The target is an addiction module antidote protein of the HigA family, from Verrucomicrobiae, or possibly one domain of it: MNLKTNPAAGLIHDELEARGIAASRAAEGMHIPRSRLSDIFGGRKGVSVDTALRIERYLGISASLLMRLQADFDLSKATREKGAELKRTIKPLTV

The starting binder is an antibody Fv: VH: EVQLQQSGAEIVRSGASVKLSCAASGFTSDRLYIHWVKQRPEQGLEWIGWILTFNGQTAYAPKFQGKATMTADTSSNTAYLQLSRLTSEDTAVYFCNGRMVIGGGKLIDYWGQGTTLTVSS VL: DVLMTQTPLSLPVSLGDQASISCRSSQSLLDDEGNTFLEWYLQKPGQSPKLLIYKASNRYSGVPDRFSGSGSGTDFTLKISRVEAEDLGVYYCFQTFDGPFTFGGGTKLEIK

The two are predicted to dock like this:
Amino acid sequence: MNLKTNPAAGLIHDELEARGIAASRAAEGMHIPRSRLSDIFGGRKGVSVDTALRIERYLGISASLLMRLQADFDLSKATREKGAELKRTIKPLTV
Amino acid sequence: EVQLQQSGAEIVRSGASVKLSCAASGFTSDRLYIHWVKQRPEQGLEWIGWILTFNGQTAYAPKFQGKATMTADTSSNTAYLQLSRLTSEDTAVYFCNGRMVIGGGKLIDYWGQGTTLTVSS
Amino acid sequence: DVLMTQTPLSLPVSLGDQASISCRSSQSLLDDEGNTFLEWYLQKPGQSPKLLIYKASNRYSGVPDRFSGSGSGTDFTLKISRVEAEDLGVYYCFQTFDGPFTFGGGTKLEIK
Repeated sequence: MNLKTNPAAGLIHDELEARGIAASRAAEGMHIPRSRLSDIFGGRKGVSVDTALRIERYLGISASLLMRLQADFDLSKATREKGAELKRTIKPLTV
Repeated sequence: EVQLQQSGAEIVRSGASVKLSCAASGFTSDRLYIHWVKQRPEQGLEWIGWILTFNGQTAYAPKFQGKATMTADTSSNTAYLQLSRLTSEDTAVYFCNGRMVIGGGKLIDYWGQGTTLTVSS
Repeated sequence: DVLMTQTPLSLPVSLGDQASISCRSSQSLLDDEGNTFLEWYLQKPGQSPKLLIYKASNRYSGVPDRFSGSGSGTDFTLKISRVEAEDLGVYYCFQTFDGPFTFGGGTKLEIK
């Protein structure tokens, strides 16, 4: 899996666009700092469990789905950054 | 294939109510927003509101609050527009517009064929 | 509410002409991410509207490249480089930046 951008952030952004809701108004409605959504969309922060639960309440997007998408991104990024080193230094278990 | 099939033309007496339908098929996601749009004879387009078919959440233009009620049946993926206390001002074509935002802001946009409503006195 | 003002109301053309339609919003349609929530629709007589342009400049699938959208903030333009008979009808701009979503009043593209 090769994820260049965070699919959880993309889904949240797409749903706000579909509703015609500015990120700052959405942050107000979710009772989070206005910068949190811009940081998520800008790739500076991931989606935390707390934020996912607030988004689920506000937009009806499954928090479980958001957390799976976030995990896929984290794994993709870690694989790009560490994969070759881990493959070189850690051998698969044999009997 | 993607389709939005709207219910047939209606002629309804002033003061009554009517319920129009928009059946969606062929969409690959449950995040379908159905927008309703009004067009009076020889006039422009007016946005009524949207309903998210997945969970029934709505937003209405203020002009249509109290006039329009949007509902959805998730099992049949059908949206409904109910118009109450009809007057001659409600005589129009009503379109449903299916919208999705995917893949980092790409828009998917399909329209039903429109339903003509005539309010008789 | 965001007011959308289109000019001209009617645009008579000859086939093959370049056409230019203007839309102005009462507030900026630009978000913090640099996206502009302005769409253009064509409605031919007796038909449903059809999407031409979204996010001010992106052509929708299947839309010919003679259609182009430009602008950001509050001033937007739809251009048709060579008008064909199938392009005749009423053009609407539409904003999805702030609810309630609003259409412009329409511009009728018609033969001189």

Numbering is sequential along each chain, and binder residues are marked heavy or light. The site centres on a target helix bearing Asp14, Glu15, Glu17, Ala18 and Arg19, followed by a loop at Gly20. Initially, heavy Arg31 and Tyr33 meet Glu15, heavy Tyr33, Trp50 and Gln57 gather around Arg19, and three CDR-H3 glycines hydrogen-bond to Asp14. Light Phe37 and Lys55 face Glu17.

All structures and binding changes here come from a prediction model, not from measurement. Each trial modifies the reference, meaning the best design so far.

The first trial makes two substitutions, heavy Phe54Asn and heavy Gly104Arg; predicted affinity falls far below the reference. Beforehand, heavy Phe54 has no stable contact, while the heavy Gly104 backbone bonds to target Asp14. Arginine might seem suited to an acidic neighbour, but the model cannot place this variant reliably, and we cannot apportion the loss.

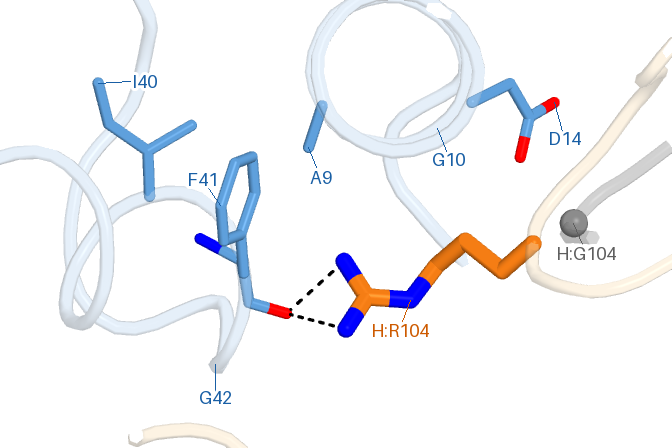
Heavy Gly104Arg near target Gly10, Asp14 and Phe41, with the old side chain gray, the new one orange and target residues blue. Throughout, dashed lines are the polar contacts of just the one model drawn; only those that persist from model to model count as bonds in the text.

Binding after heavy Arg31Tyr and light Asp98Gln is predicted to be on par with the reference. Two salt bridges go, heavy Arg31 with target Glu15 and light Asp98 with target Arg25, and the glutamine only grazes Gly20. The tyrosine, however, packs against target Glu15, Ile61 and Leu65, and removes a positive charge near Arg19, which may compensate. The reference stays.

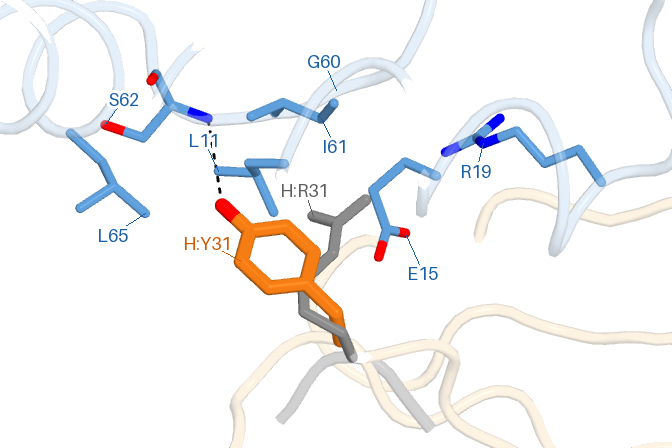
Heavy Arg31Tyr with target Glu15, Arg19, Ile61 and Leu65.

Per the model, heavy Phe54Asn alone probably impairs recognition of the target. The pose is again uncertain, and since the phenylalanine has no lasting contact, the interface offers no explanation. The drop is smaller than in the first trial, suggesting that heavy Arg104 adds a cost there.

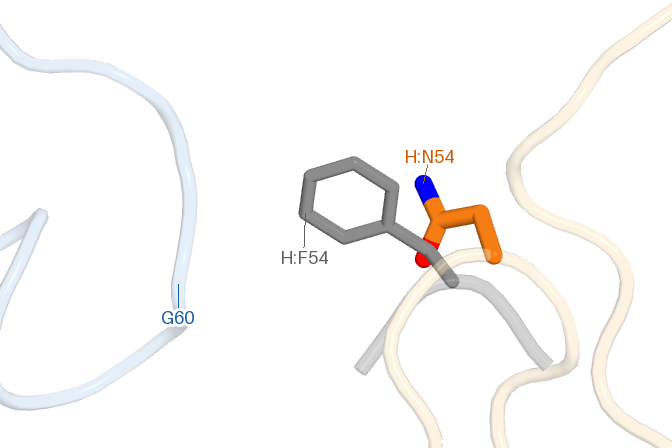
Heavy Phe54Asn beside target Gly60.

Swapping in heavy Asp109Ser is expected to make a much stronger binder. Neither side chain holds a contact with the target, so any reason is indirect. Removing a negative charge may ease the approach to an acidic helix, or may change how CDR-H3 sits. This variant becomes the reference.

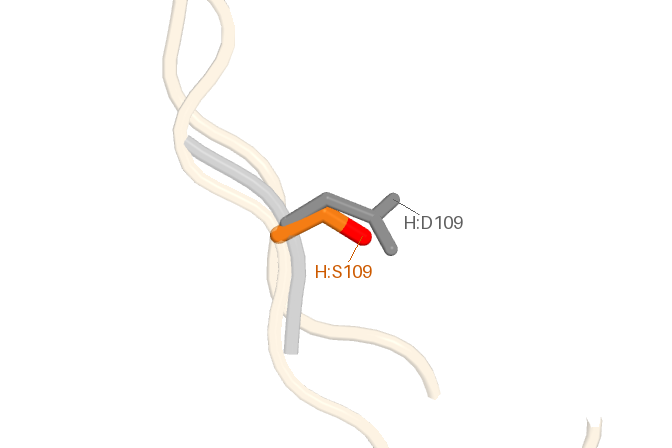
Heavy Asp109Ser, with no target residue close enough to draw.

Carrying light Phe101Trp, the binder is predicted to bind like the reference. Both rings lie against target Arg19 and Gly20, and the larger indole also reaches Ala18. The extra surface brings no evident benefit, and phenylalanine is kept.

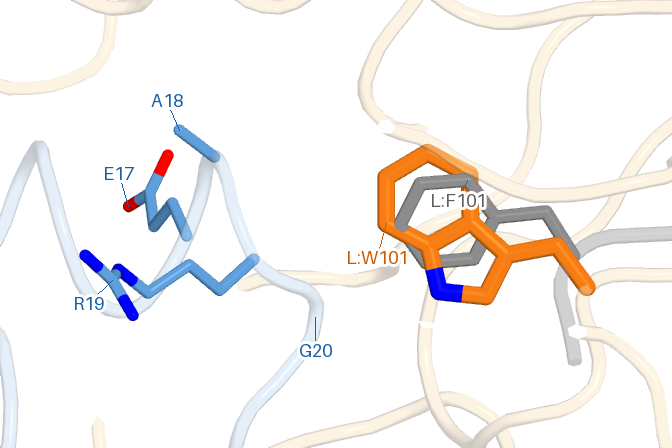
Light Phe101Trp with target Ala18, Arg19 and Gly20.

The next variant has light Phe37Tyr and light Gly99Leu; computed affinity rises relative to the reference. The tyrosine rests on target Glu17 as phenylalanine does, and the leucine brushes Arg19 as well as Gly20. Elsewhere, heavy Trp50 gains a hydrogen bond to the target Arg19 backbone, while light Asp98 loses its salt bridge. The binder may be seated slightly differently, though neither substitution can be credited alone. Both are carried forward.

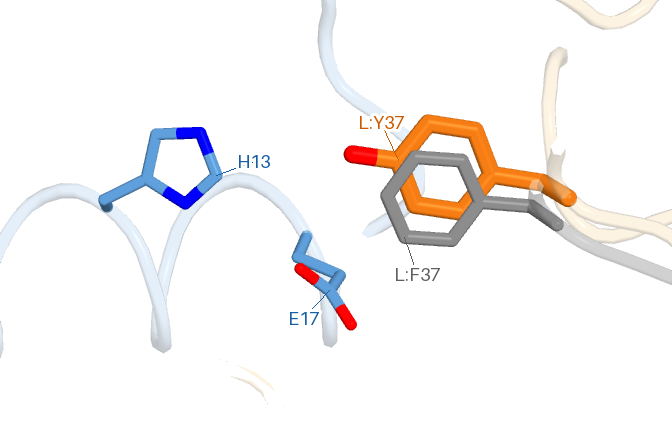
Light Phe37Tyr beside target His13 and Glu17.

Modelled binding after heavy Tyr33Met and light Asp32Thr is far worse than that of the reference. Heavy Tyr33 packs on the helix and hydrogen-bonds to both target Glu15 and Arg19. Methionine still covers Ala18 and Arg19 but has no hydroxyl, and both bonds disappear. Heavy Val101 and Gly103 also lose contacts, although heavy Phe54 now meets target Gly60. Light position 32 makes no stable contact either way, so the tyrosine's loss is the likelier cause.

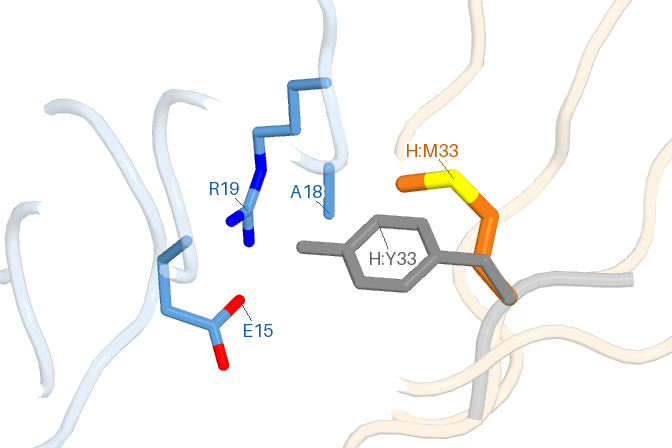
Heavy Tyr33Met facing target Glu15, Ala18 and Arg19.

According to the model, heavy Val101Pro with heavy Gly103Tyr probably impairs recognition severely. The valine fits against target Asp14, Glu17 and Ala18, whereas proline meets Asp14 and Glu15. The tyrosine merely skims target Leu11 and Asp14, without the glycine's backbone hydrogen bond. Both substitutions restrict backbone geometry, so either could distort the loop.

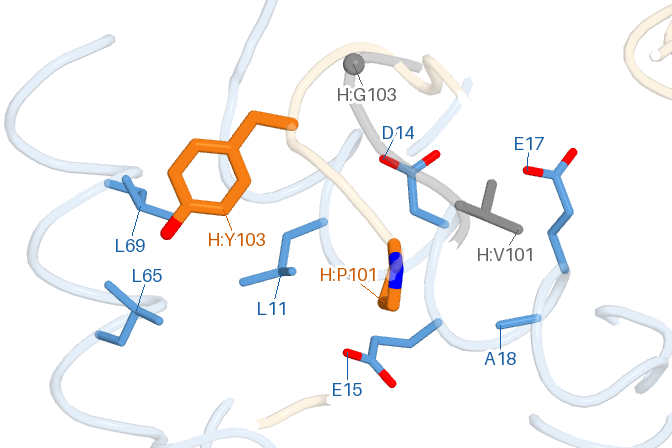
Heavy Val101Pro and Gly103Tyr near target Leu11, Asp14, Glu15, Glu17 and Ala18.

Introducing light Tyr37Leu and light Thr96Asn should, by prediction, leave a weaker binder. Leucine still packs on target Glu17, and the faint contact of light position 96 moves from Gly20 to Glu17. Light Leu99 settles on Gly20, but light Asp31 approaches the like-charged Glu17, and heavy Val101 and Gly103 lose contacts with the helix. A light-chain change thus appears able to unsettle the heavy chain's grip.

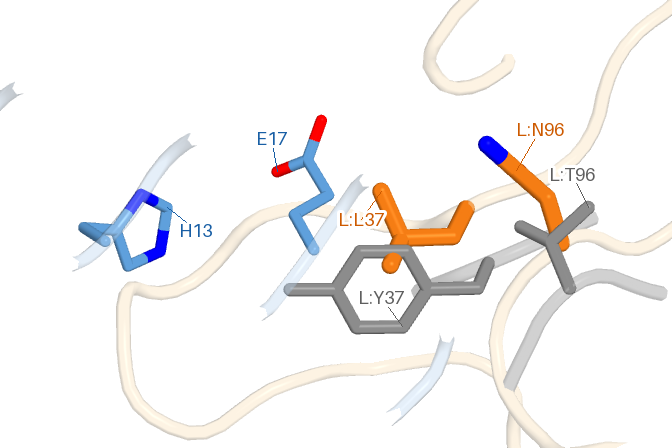
Light Tyr37Leu and Thr96Asn with target His13 and Glu17.

With heavy Gly105Asn, the binder is computed to bind worse than the reference. The glycine's backbone hydrogen bond to target Asp14 vanishes, and asparagine offers no steady replacement. The loop plausibly needs glycine's small size or conformational freedom to present its backbone here.

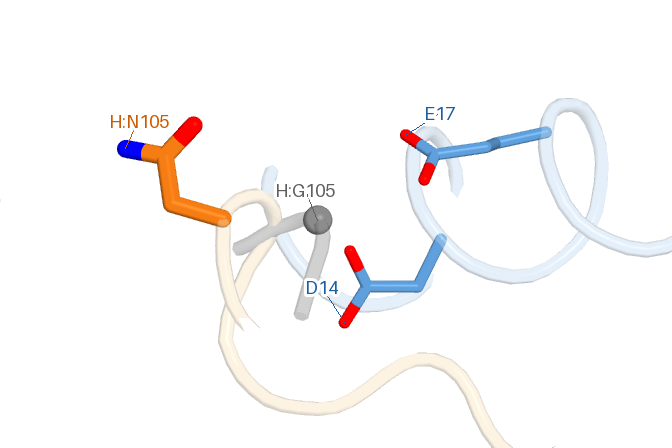
Heavy Gly105Asn near target Asp14 and Glu17.

Another variant combines heavy Val101Leu and light Tyr37Phe; predicted affinity decreases relative to the reference. Both new side chains keep their predecessors' partners, yet heavy Gly104 loses its bond to target Asp14. The longer leucine may push the loop outward, but the missing tyrosine hydroxyl could also matter.

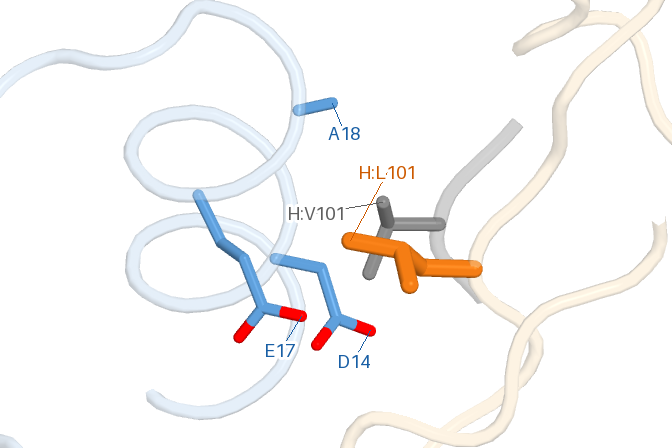
Heavy Val101Leu against target Asp14, Glu17 and Ala18.

Binding after heavy Ile102Asp and light Tyr37Phe is expected to be far worse than that of the reference. The isoleucine only grazes target Asp14, but aspartate puts a second negative charge beside it. The phenylalanine stays on Glu17, while heavy Val101 loses Glu17 and Ala18, and heavy Trp50 loses its bond to Arg19. The previous trial shares light Tyr37Phe and falls less, so repulsion is a reasonable inference.

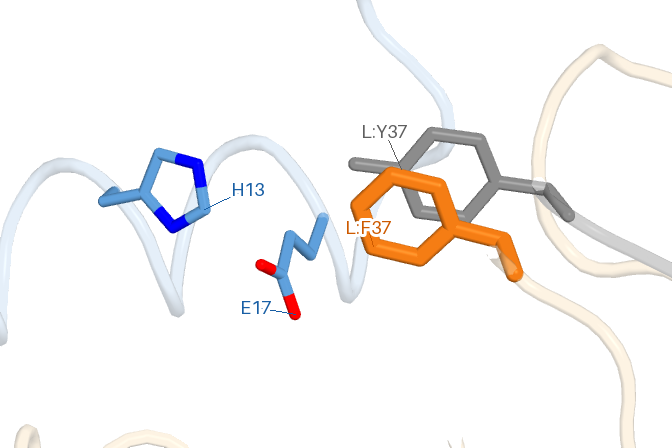
Light Tyr37Phe with target His13 and Glu17.

In the model, heavy Arg31Gly probably weakens recognition greatly. Arginine both packs on target Glu15 and forms a salt bridge with it; glycine can do neither, and no dependable pose emerges. Since tyrosine is tolerated in an earlier paired trial, a substantial side chain may matter more here than charge itself.

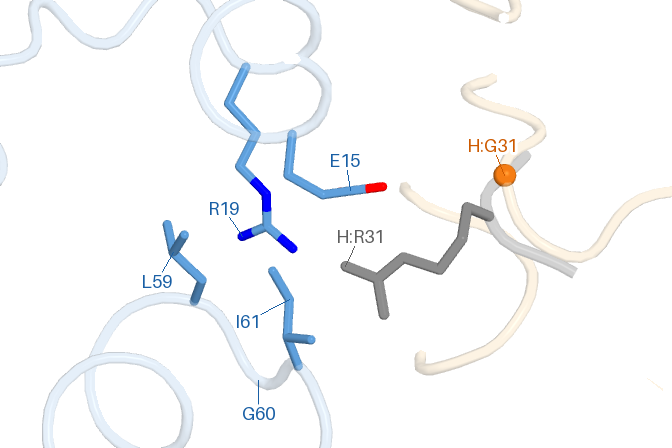
Heavy Arg31Gly near target Glu15, Arg19 and Ile61.

Swapping in heavy Gly104Tyr is predicted to give a stronger binder. The backbone bond to target Asp14 survives, while the tyrosine packs on Thr5, Ala9 and Gly10 and hydrogen-bonds to the backbone at Asn6 and Gly10. Those small alanine and glycine residues presumably leave room for a flat ring, which may suit the spot better than the flexible, charged arginine tried earlier. Heavy Gln57 also gains a bond to the target Leu59 backbone. This variant becomes the reference.

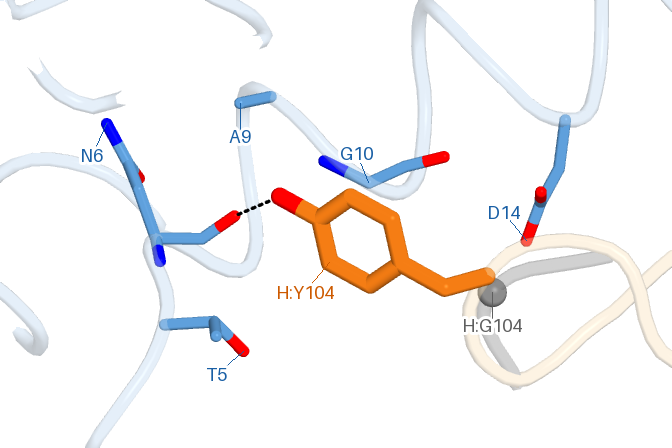
Heavy Gly104Tyr with target Thr5, Asn6, Ala9, Gly10 and Asp14.

Carrying heavy Gly105Asn and light Phe97Leu, the binder is modelled as binding worse than the reference. Asparagine again forfeits the bond to target Asp14, while light position 97 only brushes Gly20 with either side chain. Light Leu99 and Phe101 gain packing, but heavy Gln57 loses its new bond. Heavy Gly105Asn is unfavourable alone, so it probably contributes here.

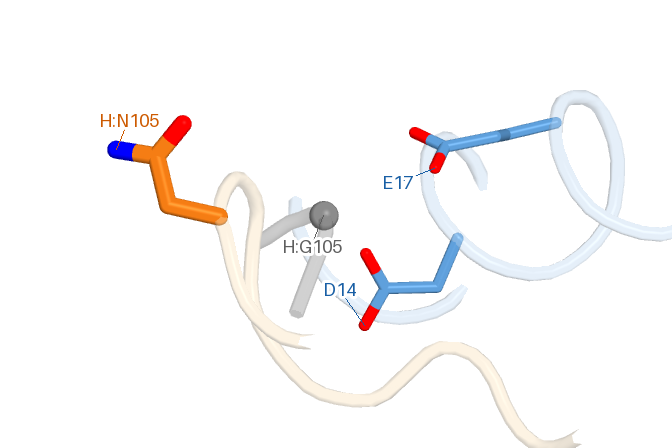
Heavy Gly105Asn beside target Asp14 and Glu17.

The best design carries heavy Gly104Tyr and Asp109Ser with light Phe37Tyr and Gly99Leu. Its interface is confidently modelled, and its predicted binding is far better than at the start: VH: EVQLQQSGAEIVRSGASVKLSCAASGFTSDRLYIHWVKQRPEQGLEWIGWILTFNGQTAYAPKFQGKATMTADTSSNTAYLQLSRLTSEDTAVYFCNGRMVIGYGKLISYWGQGTTLTVSS VL: DVLMTQTPLSLPVSLGDQASISCRSSQSLLDDEGNTYLEWYLQKPGQSPKLLIYKASNRYSGVPDRFSGSGSGTDFTLKISRVEAEDLGVYYCFQTFDLPFTFGGGTKLEIK

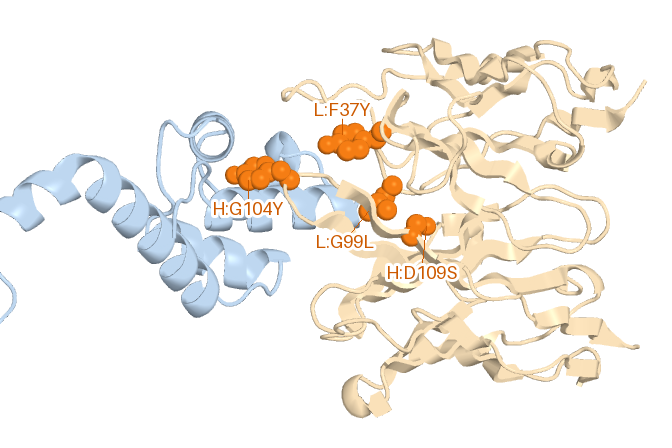
The final complex, with the target pale blue, the binder pale orange and side chains differing from the start as orange spheres.

For this target, the predictions favour a CDR-H3 that presents its backbone to Asp14, with glycines at heavy 103 and 105, a compact valine at heavy 101, and a tyrosine at heavy 104 reaching toward Ala9 and Gly10. Around target Glu15 and Arg19, they favour a large side chain at heavy 31 and a hydrogen-bonding tyrosine at heavy 33, supported by heavy Trp50 and Gln57. Target Glu17 is met by light Lys55 and Tyr37, the latter favoured together with light Leu99, and either aromatic ring tested serves at light 101.

They disfavour negative charge at heavy 102 beside target Asp14, asparagine at heavy 105, and glycine at heavy 31. Positions without steady contacts count too: the predictions prefer serine to aspartate at heavy 109, and phenylalanine to asparagine at heavy 54.